The target is a YegP family protein from Maribacter, and the binder is a 78-residue helical miniprotein.

Target sequence: MIKIDKKEDGLYQFILKSENGNTLLKSVSFSTENEIDSALKEVKFLKNSNGKLFERRTNTDGKFLIELKNTDGKIIGSSGLYSSEAGMENGILNISNSIDIDIK
Starting binder sequence: NPLAGLSSEERFRVLSRRFRRASRRVARWRGIAERRARRVTRRALRRFRAILPGFPPDAELNELQEAFLELFFEELRA

Computed backbone of the complex, before any changes:
């Protein structure tokens, strides 16, 4: 599920949520709603064309995370931290599925 | 819960179908050869069948899938 938030500072953010409502990934801030709409169209395009949407990362504490990329390869969002490779790969499966669900 | 009311064997049958799809997607993303991925998946499913009765009847699908993937990566490294 995709949720669009207008933050108190006037900026916009999309949040990818699981079926249970848990936050899977948060986007960077966008200045306008049109920018977030364009970013989401790119995300759906990359997913549907098997493009490079996800980047796997390991932080300095040895935790795993997932970065979401646009068509230019720019990072537009990141997941929370996972304690295992299996947890991260399960997270990619869940994030990928959340993109198929319409914005509420 | 789509697993509610199912026997342990019925639960395994439903879960194994889902987990084969999950491991195939993970293998593709990580560039693991299809034949190796199938072998590793088969071994991981055999071990998952053995541990499944130890989970509560209301264990979430996501928790079960993560447990399977832990076994998958253990077998991949073996």
């Amino acid at each position: 599920m995709i949720k669009i938030d207008k933050k108190e500072d006037g900026l916009y953010q999309f949040i990818l949520k699981s079926e249970n409502g848990n936050t899977l990934l948060k986007s960077v801030s966008f200045s306008t709603e049109n920018e977030i709409d364009s970013a989401l169209k790119e995300v759906k395009f990359l997913k549907n064309s098997n493009g490079k949407l996800f980047e796997r990362r390991t932080n300095t504490d040895g935790k795993f995370l997932i970065e979401l990329k646009n068509t230019d390869g720019k990072i537009i969002g990141s997941s929370g931290l996972y304690s295992s490779e299996a947890g991260m790969e399960n997270g990619i499966l869940n994030i990928s599925n959340s993109i198929d669900i319409d914005i509420k | 819960n789509p697993l509610a009311g199912l026997s342990s064997e019925e639960r395994f049958r439903v879960l194994s179908r889902r987990f084969r799809r999950a491991s195939r997607r993970v293998a593709r993303w990580r560039g693991i050869a299809e034949r190796r991925a199938r072998r590793v998946t088969r071994r991981a499913l055999r071990r998952f069948r053995a541990i499944l009765p130890g989970f509560p009847p209301d264990a979430e699908l996501n928790e079960l899938q993560e447990a399977f993937l832990e076994l998958f990566f253990e077998e991949l490294r073996a």

Every structure and binding effect described here was computed, not measured in a laboratory.

### Design 1: positions 25, 29 and 69

The first design combined Arg25→Gln, Trp29→Leu and Leu69→Phe. In the parent sequence, Arg25 and Trp29 sat on the binder's first helix. Arg25 lay against the target's Leu93 and hydrogen-bonded to its Ser96 and Asn97, while Trp29 covered Ile92 and Leu93. Leu69, on the third helix, rested on the target's Ala86 and Asn90.

By the model's reckoning, the triple variant was a far weaker binder than the parent, which stayed in place. Gln25 kept Leu93 and Asn97 but lost Ser96. Phe69 gained Leu93, yet Leu29 made only slight contact with the target. The smaller Leu probably could not replace the broad aromatic surface of Trp, though the three swaps were not separated.

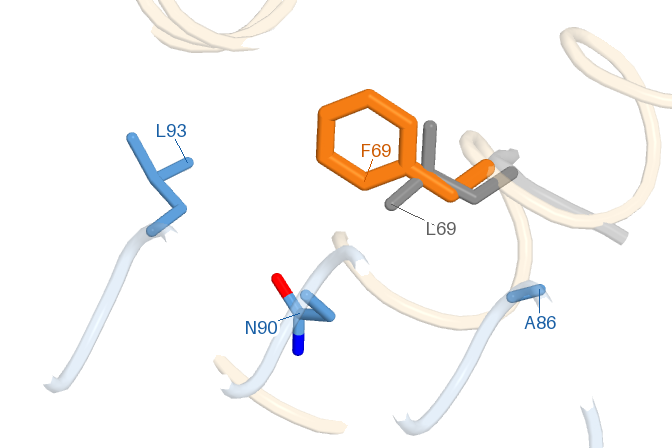
Close-up of Leu69→Phe, with the old side chain gray, the new one orange and the target's Ala86, Asn90 and Leu93 blue. The close-ups each come from a single predicted structure, whose polar contacts are dashed; the text counts only contacts that most of the models share.

### Design 2: positions 4, 63 and 78

Next came Ala4→Glu, Glu63→Thr and Ala78→Gln. Positions 4 and 78 sat in loops near the two ends of the binder, and position 63 on the third helix. None of the three original residues had a steady contact with the target.

The predicted binding outlook was neutral, so the parent sequence was kept. The new side chains did not reach the target either, which fits the lack of change.

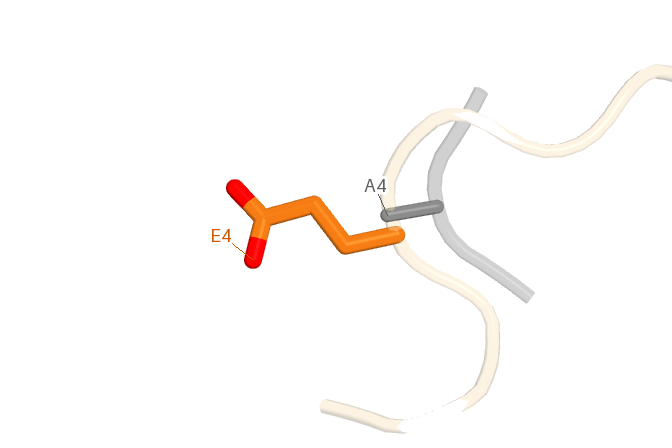
Close-up of Ala4→Glu, with no target residue close enough to be drawn.

### Design 3: positions 9, 16 and 73

This design carried Glu9→Ala, Ser16→Arg and Phe73→Leu. Glu9 and Ser16, both on the first helix, did not touch the target. Phe73, on the third helix, lay against the target's Glu85, Ala86 and Glu89.

The variant's predicted grip on the target tightened, and all three swaps were carried forward. Leu73 kept Glu85 and Ala86 but gave up Glu89. Nearby, the binder's Glu66 gained contact with Ala86, while Leu69 moved its contact from Ala86 to Glu89. The smaller Leu may have let its neighbors settle better, but the two distant swaps could also have contributed.

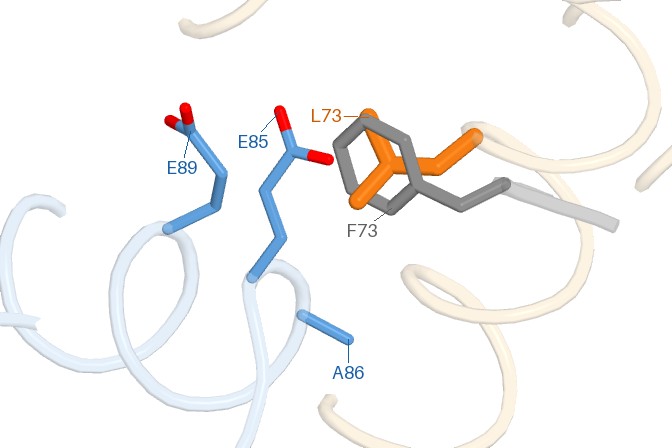
Close-up of Phe73→Leu beside the target's Glu85, Ala86 and Glu89.

### Design 4: positions 18, 25 and 66

The swaps were Arg18→Gln, Arg25→Trp and Glu66→Trp. Arg18 had no steady contact. Arg25 still touched Leu93 and hydrogen-bonded to Ser96 and Asn97, but it also sat near the target's Lys47, a like charge. Glu66, on the third helix, lay against the target's Ala86 and Gly87.

Carrying these swaps, the binder was predicted to attach far less firmly, and the parent sequence stayed. Trp66 held the same two target residues. Trp25, however, turned to Lys47 and lost Leu93 and both hydrogen bonds. Trp is poorly suited to replacing Arg's polar contacts, which may be part of the problem.

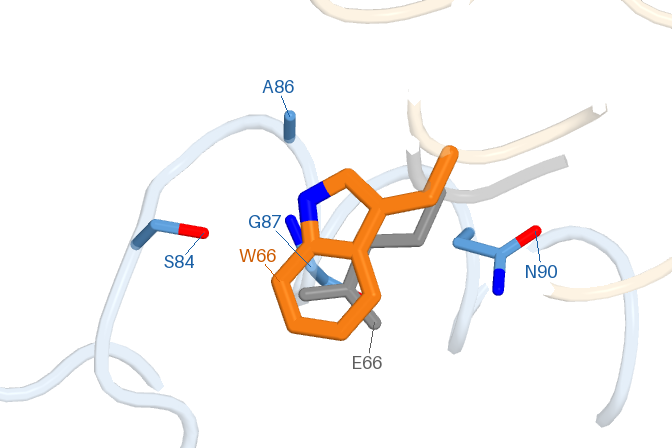
Close-up of Glu66→Trp beside the target's Ser84, Ala86, Gly87 and Asn90.

### Design 5: positions 22, 62 and 73

Here the swaps were Ala22→Tyr, Asn62→Glu and Leu73→Ile. Ala22, on the first helix, just grazed the target's Leu93. Asn62, on the third, hydrogen-bonded to the target's Asn90 through its backbone and to Asn90 and Asn94 through its side chain. Leu73 covered Glu85 and Ala86.

By the model's reckoning, this variant was a far weaker binder than the parent, which was kept. The prediction settled on no reliable placement, so there are no new contacts to read. One plausible cause is the bulk of Tyr22 where only a small Ala had fitted.

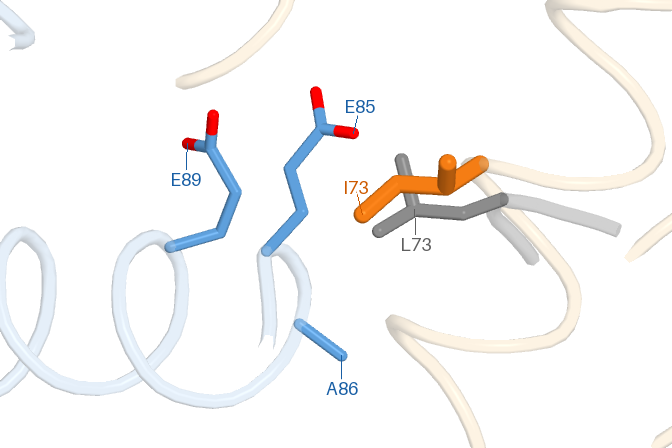
Close-up of Leu73→Ile beside the target's Glu85, Ala86 and Glu89.

### Design 6: positions 23, 63 and 76

This design tested Ser23→Ala, Glu63→Thr and Leu76→Asp. The first position is on helix one and the others on helix three. All three original side chains stood clear of the target.

The predicted binding outlook was again neutral, and the parent sequence did not change. None of the replacements made a steady contact, so even the switch from greasy Leu to charged Asp seemed to matter little here.

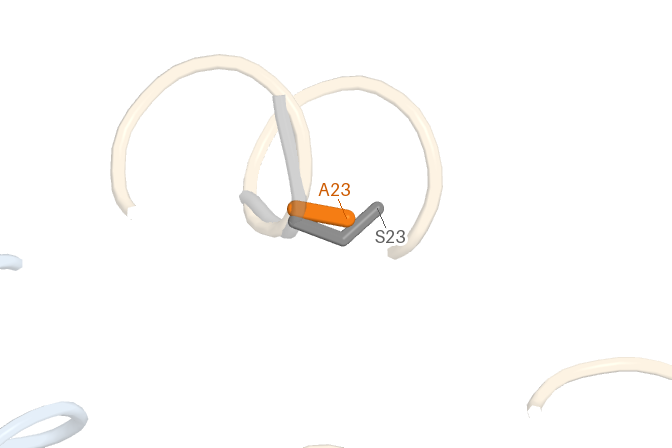
Close-up of Ser23→Ala, with no target residue close enough to be drawn.

### Design 7: positions 30, 65 and 69

The swaps were Arg30→Lys, Gln65→Met and Leu69→Phe. Arg30, on the first helix, formed salt bridges with the target's Glu85 and Glu89, despite a like charge nearby at Arg56. Gln65 hydrogen-bonded to Asn90, and Leu69 lay against Glu89 and Asn90.

The variant's predicted grip loosened greatly, and the parent sequence stayed. Lys30 kept both salt bridges, and Phe69 touched more of the target than Leu had. Met65, though, only skimmed Asn90 and Leu93. Met cannot replace the hydrogen bond made by Gln's side chain, a likely cost, though the swaps were tested together.

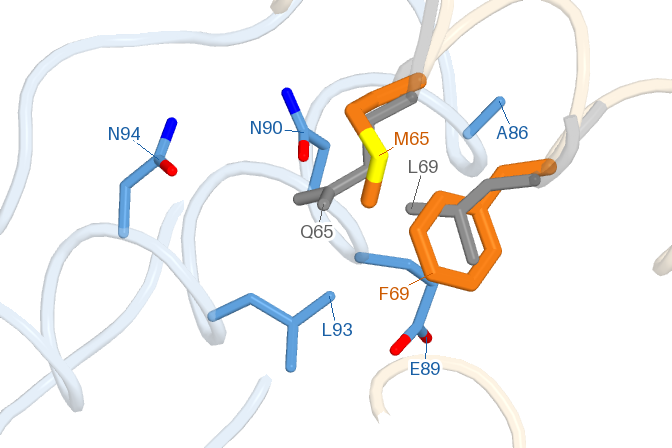
Close-up of Leu69→Phe and Gln65→Met beside the target's Ala86, Glu89, Asn90, Leu93 and Asn94.

### Design 8: positions 23, 63 and 73

Ser23→Ala returned, joined by Glu63→Asp and Leu73→Phe. Positions 23 and 63 had no steady contact with the target, while Leu73 rested on Glu85 and Ala86.

Carrying these swaps, the binder was expected to attach less firmly, so the parent sequence was kept. Phe73 recovered Glu89, but the binder's Glu66 lost Ala86 and its Leu69 lost Glu89. The larger ring probably disturbed its neighbors, the reverse of what was seen when Leu first came in.

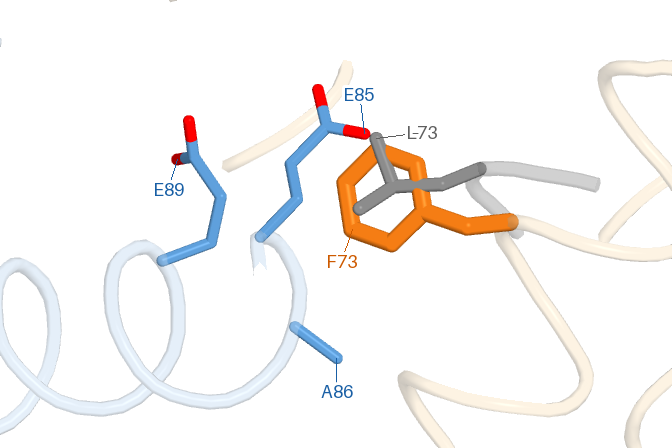
Close-up of Leu73→Phe beside the target's Glu85, Ala86 and Glu89.

### Design 9: positions 26, 65 and 70

This design brought together Val26→Lys, Gln65→Leu and Glu70→Asp. Val26, on the first helix, lay against the target's Glu89 and Leu93. Gln65 hydrogen-bonded to Asn90, and Glu70, also on the third helix, touched Ala86.

By the model's reckoning, the variant was a far weaker binder than the parent, which remained. No dependable arrangement of the complex emerged, so the new contacts are unknown. Placing a charged Lys where Val had met greasy Leu93 is one likely fault.

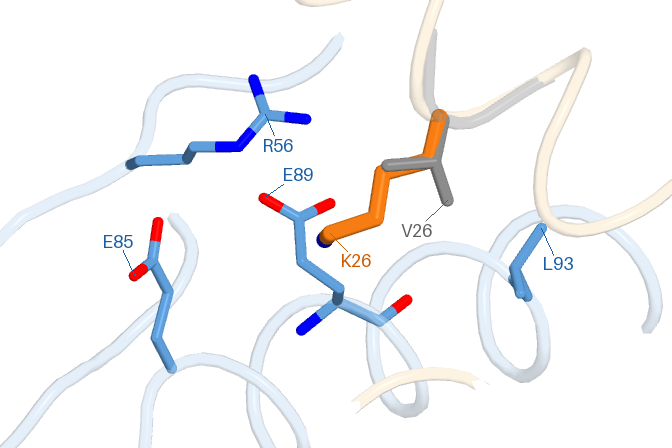
Close-up of Val26→Lys, laid onto the earlier design's pose, beside the target's Arg56, Glu85, Glu89 and Leu93.

### Design 10: positions 22, 33 and 73

The swaps were Ala22→Leu, Ala33→Ser and Leu73→Phe. Ala22 only brushed the target's Leu93, Ala33 sat in a loop away from the target, and Leu73 covered Glu85 and Ala86.

The predicted binding outlook was strongly negative, and the parent sequence stayed. Phe73 again added Glu89 while Glu66 lost Ala86. Leu22 had no steady contact, and Arg25 lost its hydrogen bond to Ser96. Extra bulk at positions 22 and 73 may have upset the fit, but their shares cannot be separated.

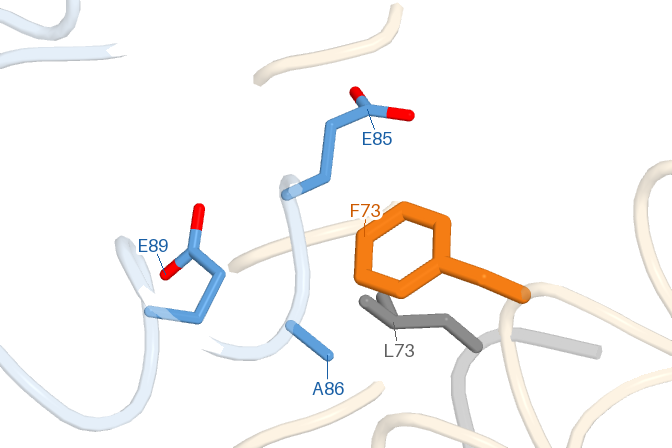
Close-up of Leu73→Phe beside the target's Glu85, Ala86 and Glu89.

### Design 11: positions 25, 66 and 73

Next were Arg25→Leu, Glu66→Lys and Leu73→Ile. Arg25 touched Leu93, hydrogen-bonded to Ser96 and Asn97, and sat near Lys47. Glu66 lay against Ala86 and Gly87, and Leu73 against Glu85 and Ala86.

The variant's predicted grip loosened, and the parent sequence was kept. Leu25 held Leu93 but lost the hydrogen bonds, Lys66 kept only Gly87, and Ile73 matched Leu's contacts. Asn62's backbone hydrogen bond to Asn90 also disappeared. The loss of polar contacts probably hurt, though no single swap can be blamed.

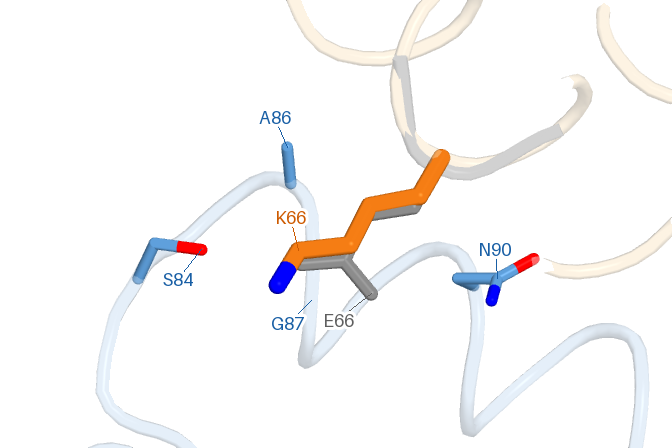
Close-up of Glu66→Lys beside the target's Ser84, Ala86, Gly87 and Asn90.

### Design 12: positions 30, 62 and 73

This design carried Arg30→Val, Asn62→His and Leu73→Arg. Arg30 held its salt bridges to Glu85 and Glu89, Asn62 its hydrogen bonds to Asn90 and Asn94, and Leu73 its contacts with Glu85 and Ala86.

With these swaps, the binder was predicted to attach far less firmly, and the parent sequence stayed. The complex had no trustworthy pose. Uncharged Val cannot form Arg30's salt bridges, which is a likely contributor.

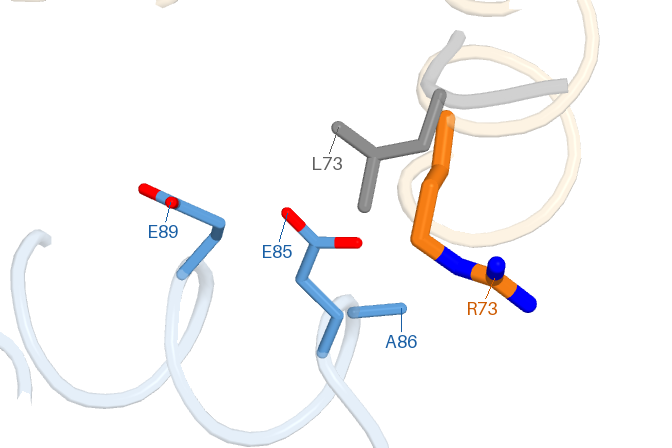
Close-up of Leu73→Arg, laid onto the earlier design's pose, beside the target's Glu85, Ala86 and Glu89.

### Design 13: positions 22, 65 and 70

The swaps were Ala22→Leu, Gln65→Tyr and Glu70→Ile. Ala22 lightly met Leu93, Gln65 hydrogen-bonded to Asn90, and Glu70 touched Ala86.

By the model's reckoning, this variant was a far weaker binder than the parent, which was retained. Its placement on the target was too uncertain to interpret. Tyr is much bulkier than Gln, and may not have fitted beside Asn90.

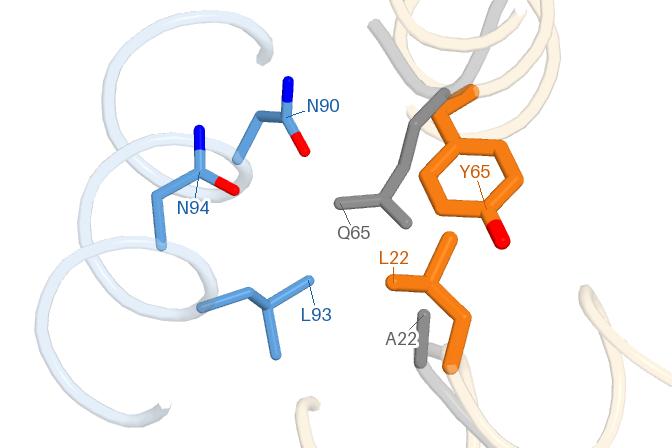
Close-up of Gln65→Tyr and Ala22→Leu beside the target's Asn90, Leu93 and Asn94.

### Design 14: positions 25, 54 and 61

Here Arg25→Gln came back, with Gly54→Lys and Leu61→Pro. Arg25 had its contact with Leu93, its hydrogen bonds to Ser96 and Asn97, and the like charge of Lys47 nearby. Gly54, on the second helix, and Leu61, early in the third, did not touch the target.

The predicted binding outlook was positive, and all three swaps joined the parent sequence. Gln25 kept Leu93 but lost both hydrogen bonds, while Glu66 gained Asn90. Removing a positive charge near Lys47 may have helped. That cannot be the whole story, since Trp25 and Leu25 removed it too, in weaker designs.

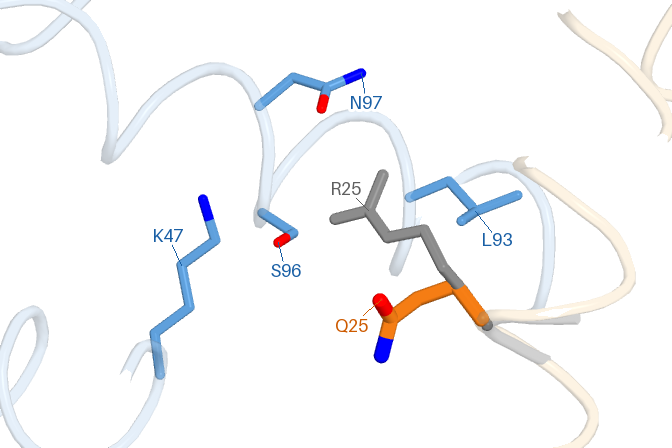
Close-up of Arg25→Gln beside the target's Lys47, Leu93, Ser96 and Asn97.

### Design 15: positions 8, 23 and 36

This design used Ser8→Val, Ser23→Ala and Arg36→Lys. The first two sat on the first helix and the last on the second, all without steady target contact.

The variant's predicted grip neither tightened nor loosened, so the parent sequence was kept. The new residues also stayed clear of the target. Val26 lost its contact with Glu89, with no visible penalty.

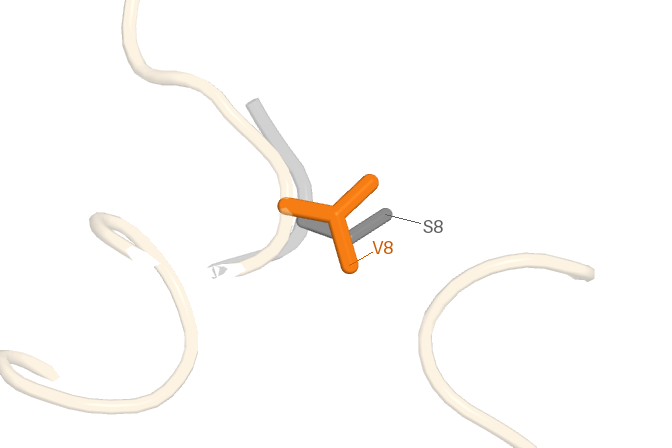
Close-up of Ser8→Val, with no target residue close enough to be drawn.

### Design 16: positions 22, 30 and 69

The last design combined Ala22→Leu, Arg30→Ala and Leu69→Val. Ala22 now lay against Leu93, Arg30 held Glu85 and Glu89, and Leu69 rested on Glu89 and Asn90.

Carrying these swaps, the binder was expected to attach far less firmly, and the parent sequence stood. Leu22 kept Leu93, and Val69 added Ala86. Ala30 reached nothing, however, and Gln25 and Val26 lost contacts as well. Losing Arg30's charge opposite two target Glu residues is the likeliest weakness.

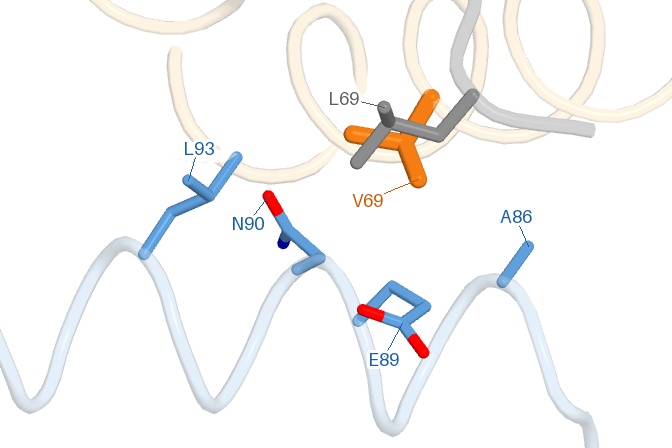
Close-up of Leu69→Val beside the target's Ala86, Glu89, Asn90 and Leu93.

### The final sequence

The best design was the one from the fourteenth round, with Glu9→Ala, Ser16→Arg, Arg25→Gln, Gly54→Lys, Leu61→Pro and Phe73→Leu. Its binding was predicted to be far better than the starting design's.

Final binder sequence: NPLAGLSSAERFRVLRRRFRRASRQVARWRGIAERRARRVTRRALRRFRAILPKFPPDAEPNELQEAFLELFLEELRA

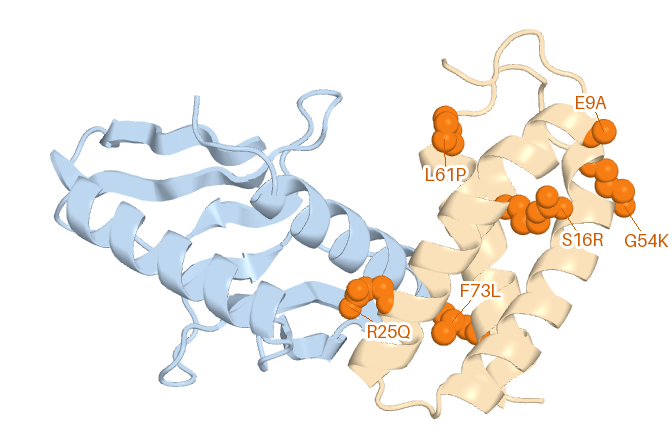
The whole final complex, with the target pale blue, the binder pale orange and the side chains that differ from the start shown as orange spheres.

### What this target wants from a binder

The predictions favor two binder helices against the target's 85–96 stretch. On the first, Trp29 and Val26 supply nonpolar surface around Leu93, and small Ala22 fits beside them. Larger residues at 22 appeared only in weaker designs. Arg30 faces Glu85 and Glu89, so a positive charge suits it. Lys kept those salt bridges, but its one design was also much weaker, which leaves Arg the safer choice.

On the third helix, the predictions favor polar Asn62 and Gln65 near Asn90 and Asn94, with Glu66 alongside. Every replacement tried at these positions came in a weaker design. Leu69 and Leu73 supply medium-sized nonpolar contacts. Phe73 did worse than Leu73 in every comparison, even though it touched more of the target, so more contact is not always better. Phe69 also appeared only in weaker designs.

Position 25 is less settled: Gln was part of one much weaker design and one stronger one, so its value seems to depend on its companions, Trp29 perhaps among them. Swaps at 4, 8, 23, 36, 76 and 78, far from the target, made little predicted difference. Because swaps always came in threes, most of these lessons describe combinations, not proven single effects.